An aspartate on one of the target's helices lay at the heart of the site, within reach of the binder's CDR3 and beside a hydrophobic patch where helix met strand. The target was an ABM domain-containing protein from Acidimicrobiales, and the binder was a 124-residue nanobody. All structures and binding outcomes here were predicted by computer, and none was measured.

Target sequence: MGFIQVLEIKTSNYGEFEALHEQWLAETTGTRTVVSERICRDRDQPDTYVVIVEFPSYEEAMKNNDLPATATIADGMAAIADQPPTFRNLDLIRTD

Starting nanobody: QVQLQQSGGGLVQAGGSLRLSCAASGRDFWKYPVGWFRQAPGKEREFVGGIQAFNGRTTYADSVRGRFTISRDDAKATVYLQMNSLKPEDTAVYYCATREASGDGSYDPSLFIWGQGTQVTVSS

Backbone model:
């Protein structure tokens, strides 16, 4: 069963957000369990970004969360976030 | 400088439960990693578990996995350690600790600001 995590982060520092994400991609090449990722800017709310991440399953998402690089990016994101992030953990039940 | 106030310890019979609290004044815990550590008499301090900054992911030492649960209440700036199925070997002084987000994700004890400790005693 596919699994989707949706993250919302508010930050005025997209440049650092992008740098952290690029570092995470480099450090997790060949080990991350992400199927796809989309990074979106909210059209209606300033400084608001939504990341939509697909994994093969919830269990694979948890393996991804256990990677050392994931803890590193979490520290970096905490430094630039203006508010607590929100996370939605979603079972993928239909694709058309 | 952040101040950490711990509470919730005490004496409990084996098989029992306790919840420890670690509250920060003037700090949003979601921005900082928080670790729980314990030290039994005559032993070195050991990592029990932690909660990551930002994403709230928890990790646990093998000796407590499945019995202890860490959670965070961002509105109250408080981190909890729920301890279930307690054993006499869980007897120790328990410490919470936090540090600045450093970008390396580590729980290095030398980088942490420590709470005062709370005694947990598990009788058989």
């Amino acid at each position: 069963m596919g699994f989707i995590q949706v993250l919302e982060i508010k930050t005025s520092n997209y440049g650092e957000f992008e740098a952290l994400h690029e570092q995470w991609l480099a450090e997790t090449t060949g080990t991350r369990t992400v199927v796809s990722e989309r990074i979106c800017r909210d059209r209606d709310q300033p400084d608001t970004y939504v990341v939509i991440v697909e994994f093969p399953s919830y269990e694979e998402a948890m393996k991804n969360n256990d990677l050392p690089a994931t803890a590193t990016i979490a520290d970096g994101m905490a430094a630039i976030a203006d508010q607590p992030p929100t996370f939605r953990n979603l079972d993928l039940i239909r694709t058309d | 400088q952040v101040q950490l106030q711990q509470s919730g310890g005490g004496l409990v019979q084996a098989g029992g439960s306790l919840r420890l609290s670690c509250a920060a004044s003037g700090r949003d815990f979601w921005k900082y990693p928080v670790g729980w550590f314990r030290q039994a008499p005559g032993k070195e301090r050991e990592f029990v578990g932690g909660i990551q900054a930002f994403n709230g992911r928890t990790t646990y030492a093998d000796s407590v996995r499945g019995r202890f649960t860490i959670s965070r209440d961002d509105a109250k700036a408080t981190v909890y350690l729920q301890m279930n199925s307690l054993k006499p070997e869980d007897t120790a002084v328990y410490y919470c600790a936090t540090r600045e987000a450093s970008g390396d994700g580590s729980y290095d004890p030398s980088l942490f600001i420590w709470g005062q400790g709370t005694q947990v005693t598990v009788s058989s």

Residues were numbered sequentially along each chain, without an antibody scheme. At the start, that aspartate, target D75, formed a salt bridge with binder R99. Binder F54 in CDR2 lay on the hydrophobic patch, and W30 in CDR1 rested on the target loop from A81 to P85.

Following G105L, the first step, the modelled complex was less stable, and the starting design remained the running best. The backbone of this CDR3 glycine had hydrogen-bonded to target D75, whereas the leucine variant could not be placed reliably. A side chain here may have crowded the loop or restricted its shape.

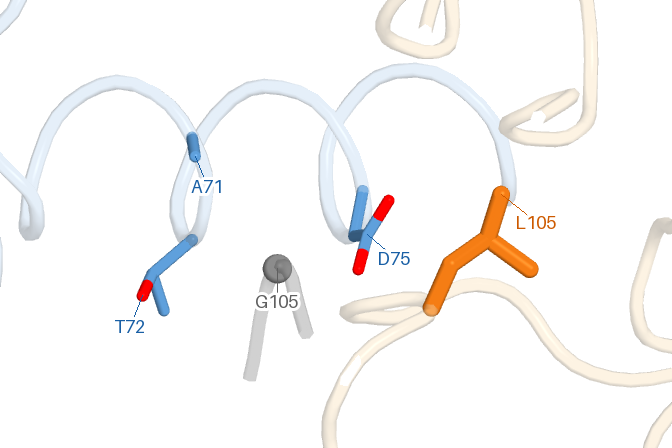
G105L laid onto the earlier pose near target A71, T72 and D75, with the old side chain gray, the new one orange and target residues blue. These views use one predicted model apiece and draw its polar contacts as dashes; only those that persist from model to model count as bonds in the text.

The variant with Q52T, A101Y and G103H was set against the running best, and its predicted binding was far inferior. Binder Q52 in CDR2 had leaned on target A71, while in CDR3 A101 lay against target D75 and G103 grazed T72 and D75. No dependable pose emerged. Two rings may have been too bulky beside D75, though the edits were not separated.

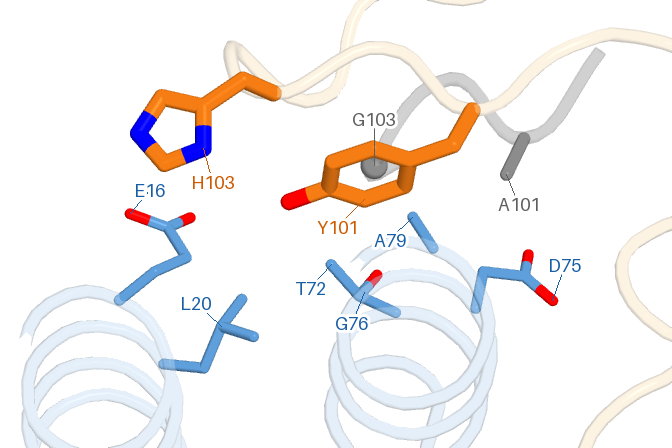
A101Y and G103H, with target T72, D75, G76 and A79.

K31V with S102H rendered the binder far less potent in the prediction. In CDR1, K31 had hydrogen-bonded to the backbone of target A78 and A81, and S102 in CDR3 had only brushed target D75. The variant's placement was uncertain. Lysine suits the exposed carbonyls at a helix end and valine cannot bond to them, which may explain part of the loss.

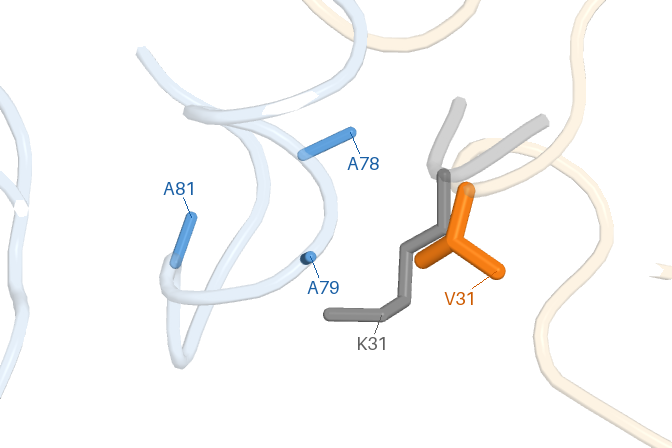
K31V laid onto the earlier pose, beside target A78, A79 and A81.

For A53Y with G105Y, the computed change in binding was a large decrease. Binder A53 in CDR2 had sat just within reach of target A74, D75 and A78, and G105 had bonded to D75. The variant had no convincing pose, possibly because one or both tyrosines lacked room against the helix.

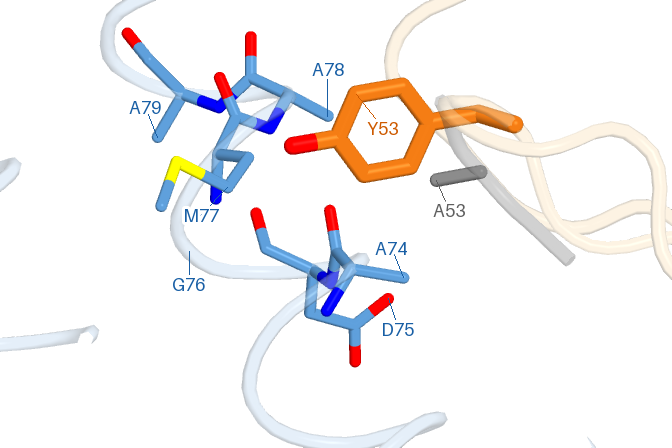
A53Y laid onto the earlier pose, along target A74 to A79.

Q52R with R57W made predicted binding stronger, and both CDR2 edits entered the running best. Where Q52 had contacted target A71, R52 lay along A71 and A74 and hydrogen-bonded to target N65, including its backbone. W57 traded the old salt bridge with target D66 for a hydrogen bond, kept the contact with N65 and added M62. Binder N55 also gained a hydrogen bond to N65. Longer reach and broader packing probably outweighed the lost charge pair, but neither edit could be credited alone.

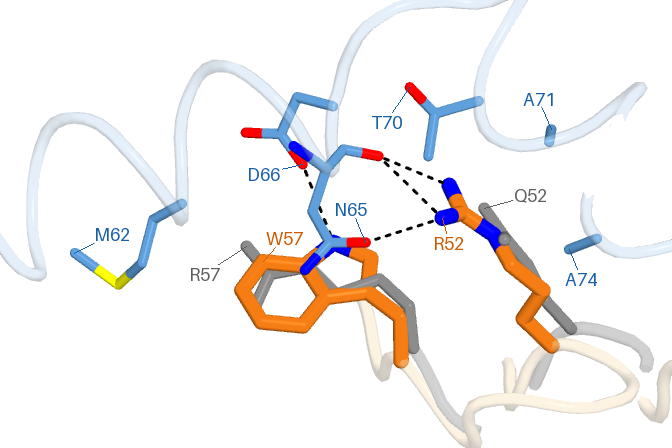
Q52R and R57W, with target M62, N65, D66, A71 and A74.

Following R99W and A101Q in CDR3, the complex was predicted to be far less stable. The salt bridge from R99 to target D75 disappeared, and W99 found no lasting contact. Q101 pressed against D75, which A101 now only skimmed in the running best, while binder K31 lost its bond to the backbone of target A81. The extra packing seemed a poor substitute for a positive charge beside the aspartate.

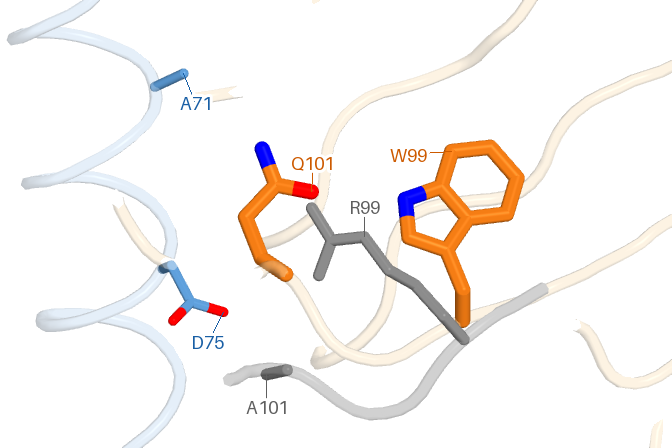
R99W and A101Q near target A71 and D75, with the old binder laid onto the new pose.

Compared with the running best, the F54I variant was far inferior in modelled binding. The binder's phenylalanine had spanned target L7, I9 and F87 on the strands, A74, M77 and A78 on the helix, and P85 in the loop. With isoleucine, no reliable pose was found. This single edit suggested that hydrophobicity was not enough and that the patch needed the ring's size and flat shape.

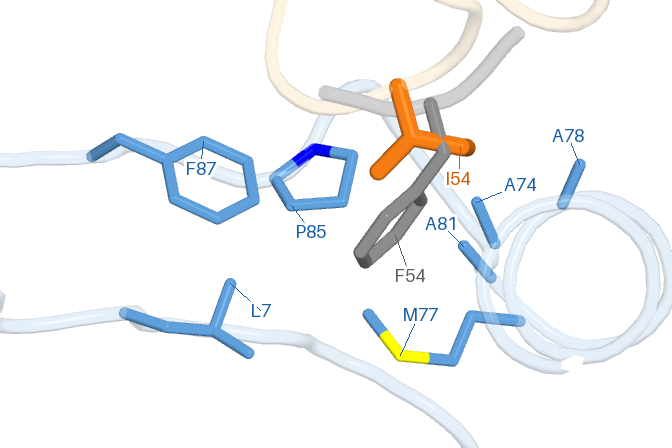
F54I among target L7, A74, M77, A78, P85 and F87.

F54Y, N55Q and R99L together left the binder far less potent by prediction. The variant could not be positioned with confidence. Tyrosine brought a hydroxyl to the ring that had filled the hydrophobic patch, glutamine lengthened a side chain that had contacted target N65 and F87, and leucine removed the charge paired with target D75. Any of these could have contributed.

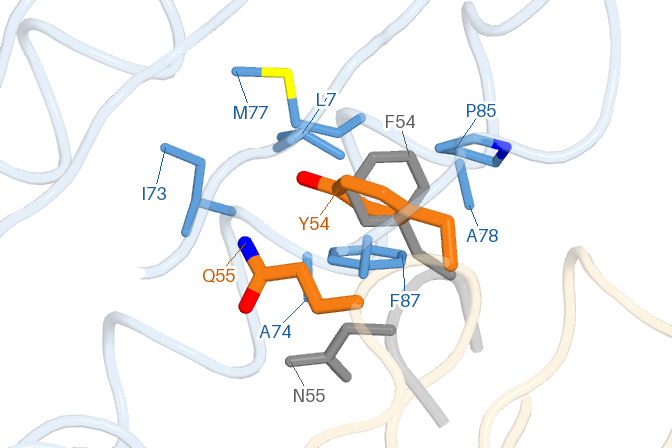
F54Y and N55Q, with target L7, A74, M77, P85 and F87.

For G105D, the expected change in binding was a decrease. In the running best, G105 now made only glancing contact with target T72 and D75, and the new aspartate just reached target A71. Repulsion from D75 was possible, but since neutral leucine had also fared badly, the loss of glycine's small size or flexibility was the simpler inference.

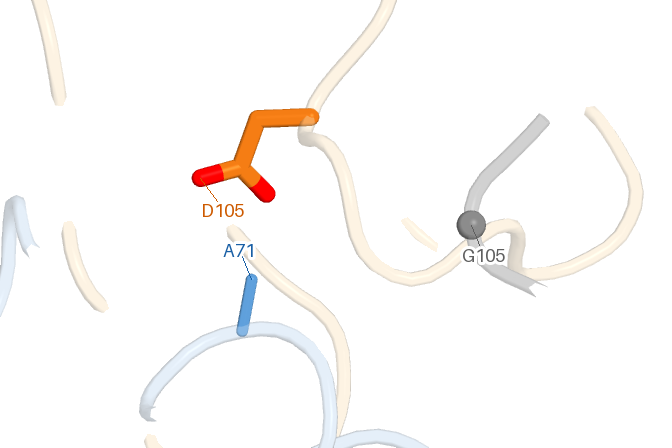
G105D near target A71, with the old binder laid onto the new pose.

F54A, G103Y and D104N made computed binding far weaker and left no trustworthy pose. Binder G103 had grazed target T72 and D75, and D104 had grazed T72. Stripping the ring from the hydrophobic patch was a likely cause, given F54I, although the two CDR3 edits may have added to it.

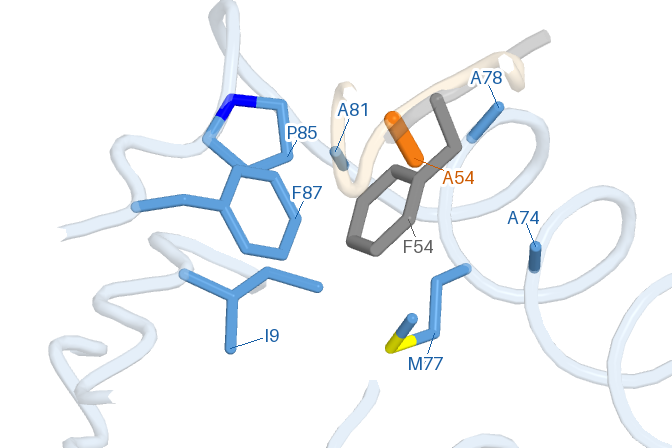
F54A among target I9, A74, M77, A78, P85 and F87.

Following W30L, A101Y and G103H, the modelled complex was far less stable. Binder W30 had covered target A81, Q83, P84 and P85, a broad surface for leucine to match, and A101 and G103 had lightly touched target D75. The new contacts could not be established. The same CDR3 pair had appeared in an earlier large loss, so W30L could not be blamed alone.

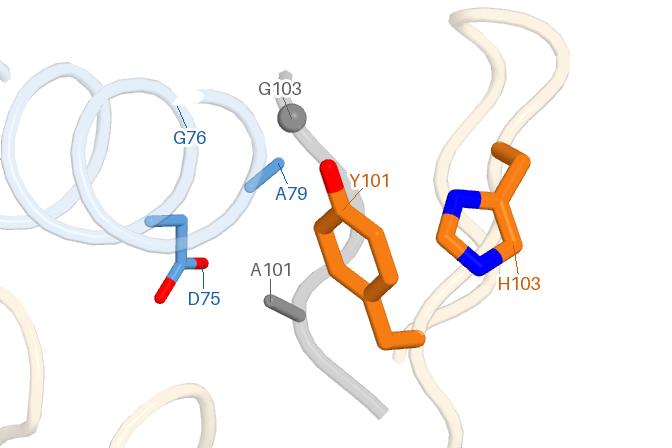
A101Y and G103H laid onto the earlier pose, by target D75, G76 and A79.

When the N55D variant was set against the running best, its predicted binding was superior, and the edit was kept. This CDR2 residue stayed against target F87 but gave up its hydrogen bond to target N65. Binder R52 also lost a bond to N65 and gained contact with target T70. The contacts did not readily explain the gain, though the new negative charge might have helped position R52.

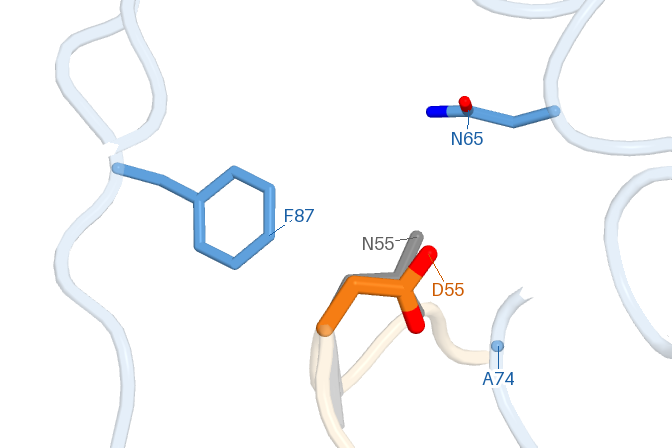
N55D, with target N65, A74 and F87.

G56N with S102N was predicted to render the binder more potent, and both edits were carried forward. Position 56 in CDR2 had no persistent target contact before or after. S102 had merely brushed target D75, whereas N102 hydrogen-bonded to it through the backbone. Binder W30 added contact with target D82, binder K31 bonded to the backbone of target A79, and binder A101 met target A78. The loops seemed to have settled closer, through either edit or both.

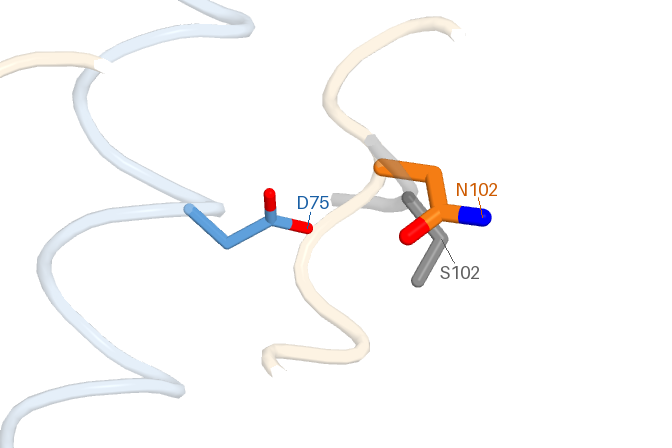
S102N beside target D75.

For P33I, E100R and F112M, the computed change in binding was an increase, and all three joined the running best. Position 33 in CDR1 still only skimmed target D75, and CDR3 positions 100 and 112 made no sustained target contact in either form. Direct contacts therefore did not account for the result. A shift in loop shape or a more favorable charge near D75 was possible.

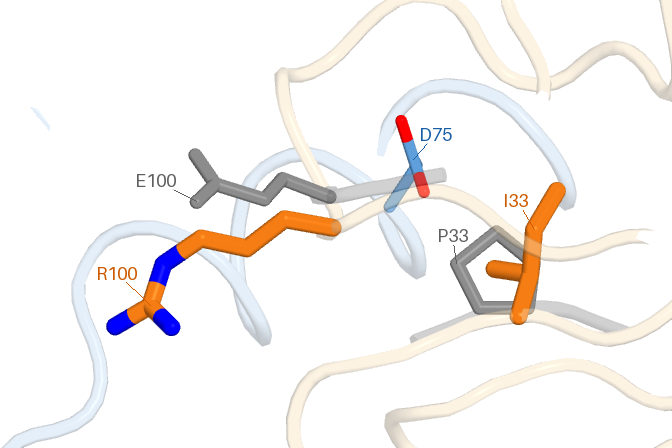
P33I and E100R, with target D75.

G103D with G105K made modelled binding far weaker. By this step, both binder glycines formed backbone hydrogen bonds to target D75. D103 kept its bond but brought a like charge close to the aspartate, while K105 lost its hold on the target. Either effect could have hurt.

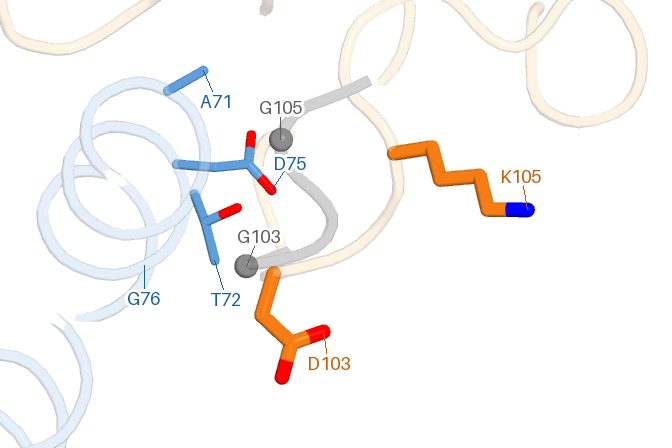
G103D and G105K, with target A71, T72, D75 and G76.

Following G103S and G105H, the predicted complex was less stable. Both positions lost their backbone bonds to target D75, with S103 only grazing T72, D75 and G76 and H105 making no regular contact. Binder N102 and D104 also lost their bonds to D75, and binder A101 came away from target A79. Losses beyond the edited positions suggested that the loop's shape depended on one or both glycines.

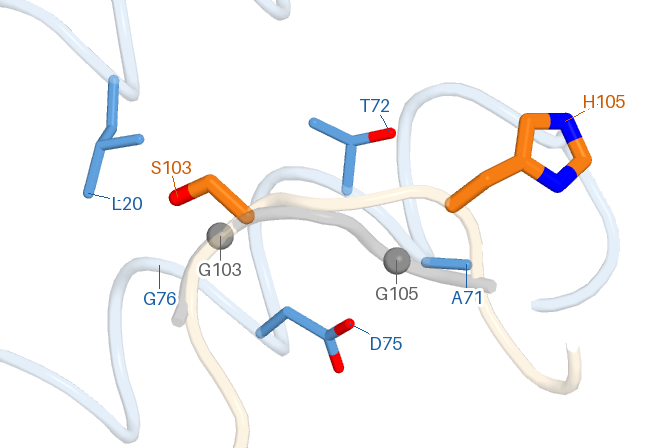
G103S and G105H, with target A71, T72, D75 and G76.

The best design overall carried P33I, Q52R, N55D, G56N, R57W, E100R, S102N and F112M. It was predicted to bind far better than the start, with a confidently modelled interface.

Final nanobody: QVQLQQSGGGLVQAGGSLRLSCAASGRDFWKYIVGWFRQAPGKEREFVGGIRAFDNWTTYADSVRGRFTISRDDAKATVYLQMNSLKPEDTAVYYCATRRANGDGSYDPSLMIWGQGTQVTVSS

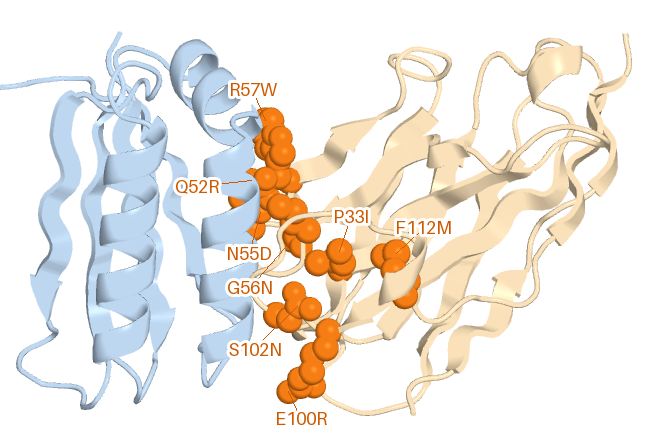
The whole final complex, with the target pale blue, the binder pale orange and side chains that differ from the start as orange spheres.

The predictions favored a binder that surrounded target D75 with a positive charge at 99 and backbone hydrogen bonds from positions 102 to 105, keeping alanine at 101 and glycine at 103 and 105. They favored phenylalanine at binder 54 for the hydrophobic patch, with aspartate beside it at 55. Arginine at 52 and tryptophan at 57 were favored as a pair, covering the target around N65. In CDR1, W30 lay on the target loop and K31 bonded to the helix end, though neither was tested alone. The clearest things to avoid were losing the ring at 54 and adding a side chain at 105. Combined edits also argued against bulk at 53, 101 or 103 and against removing the charge at 31 or 99.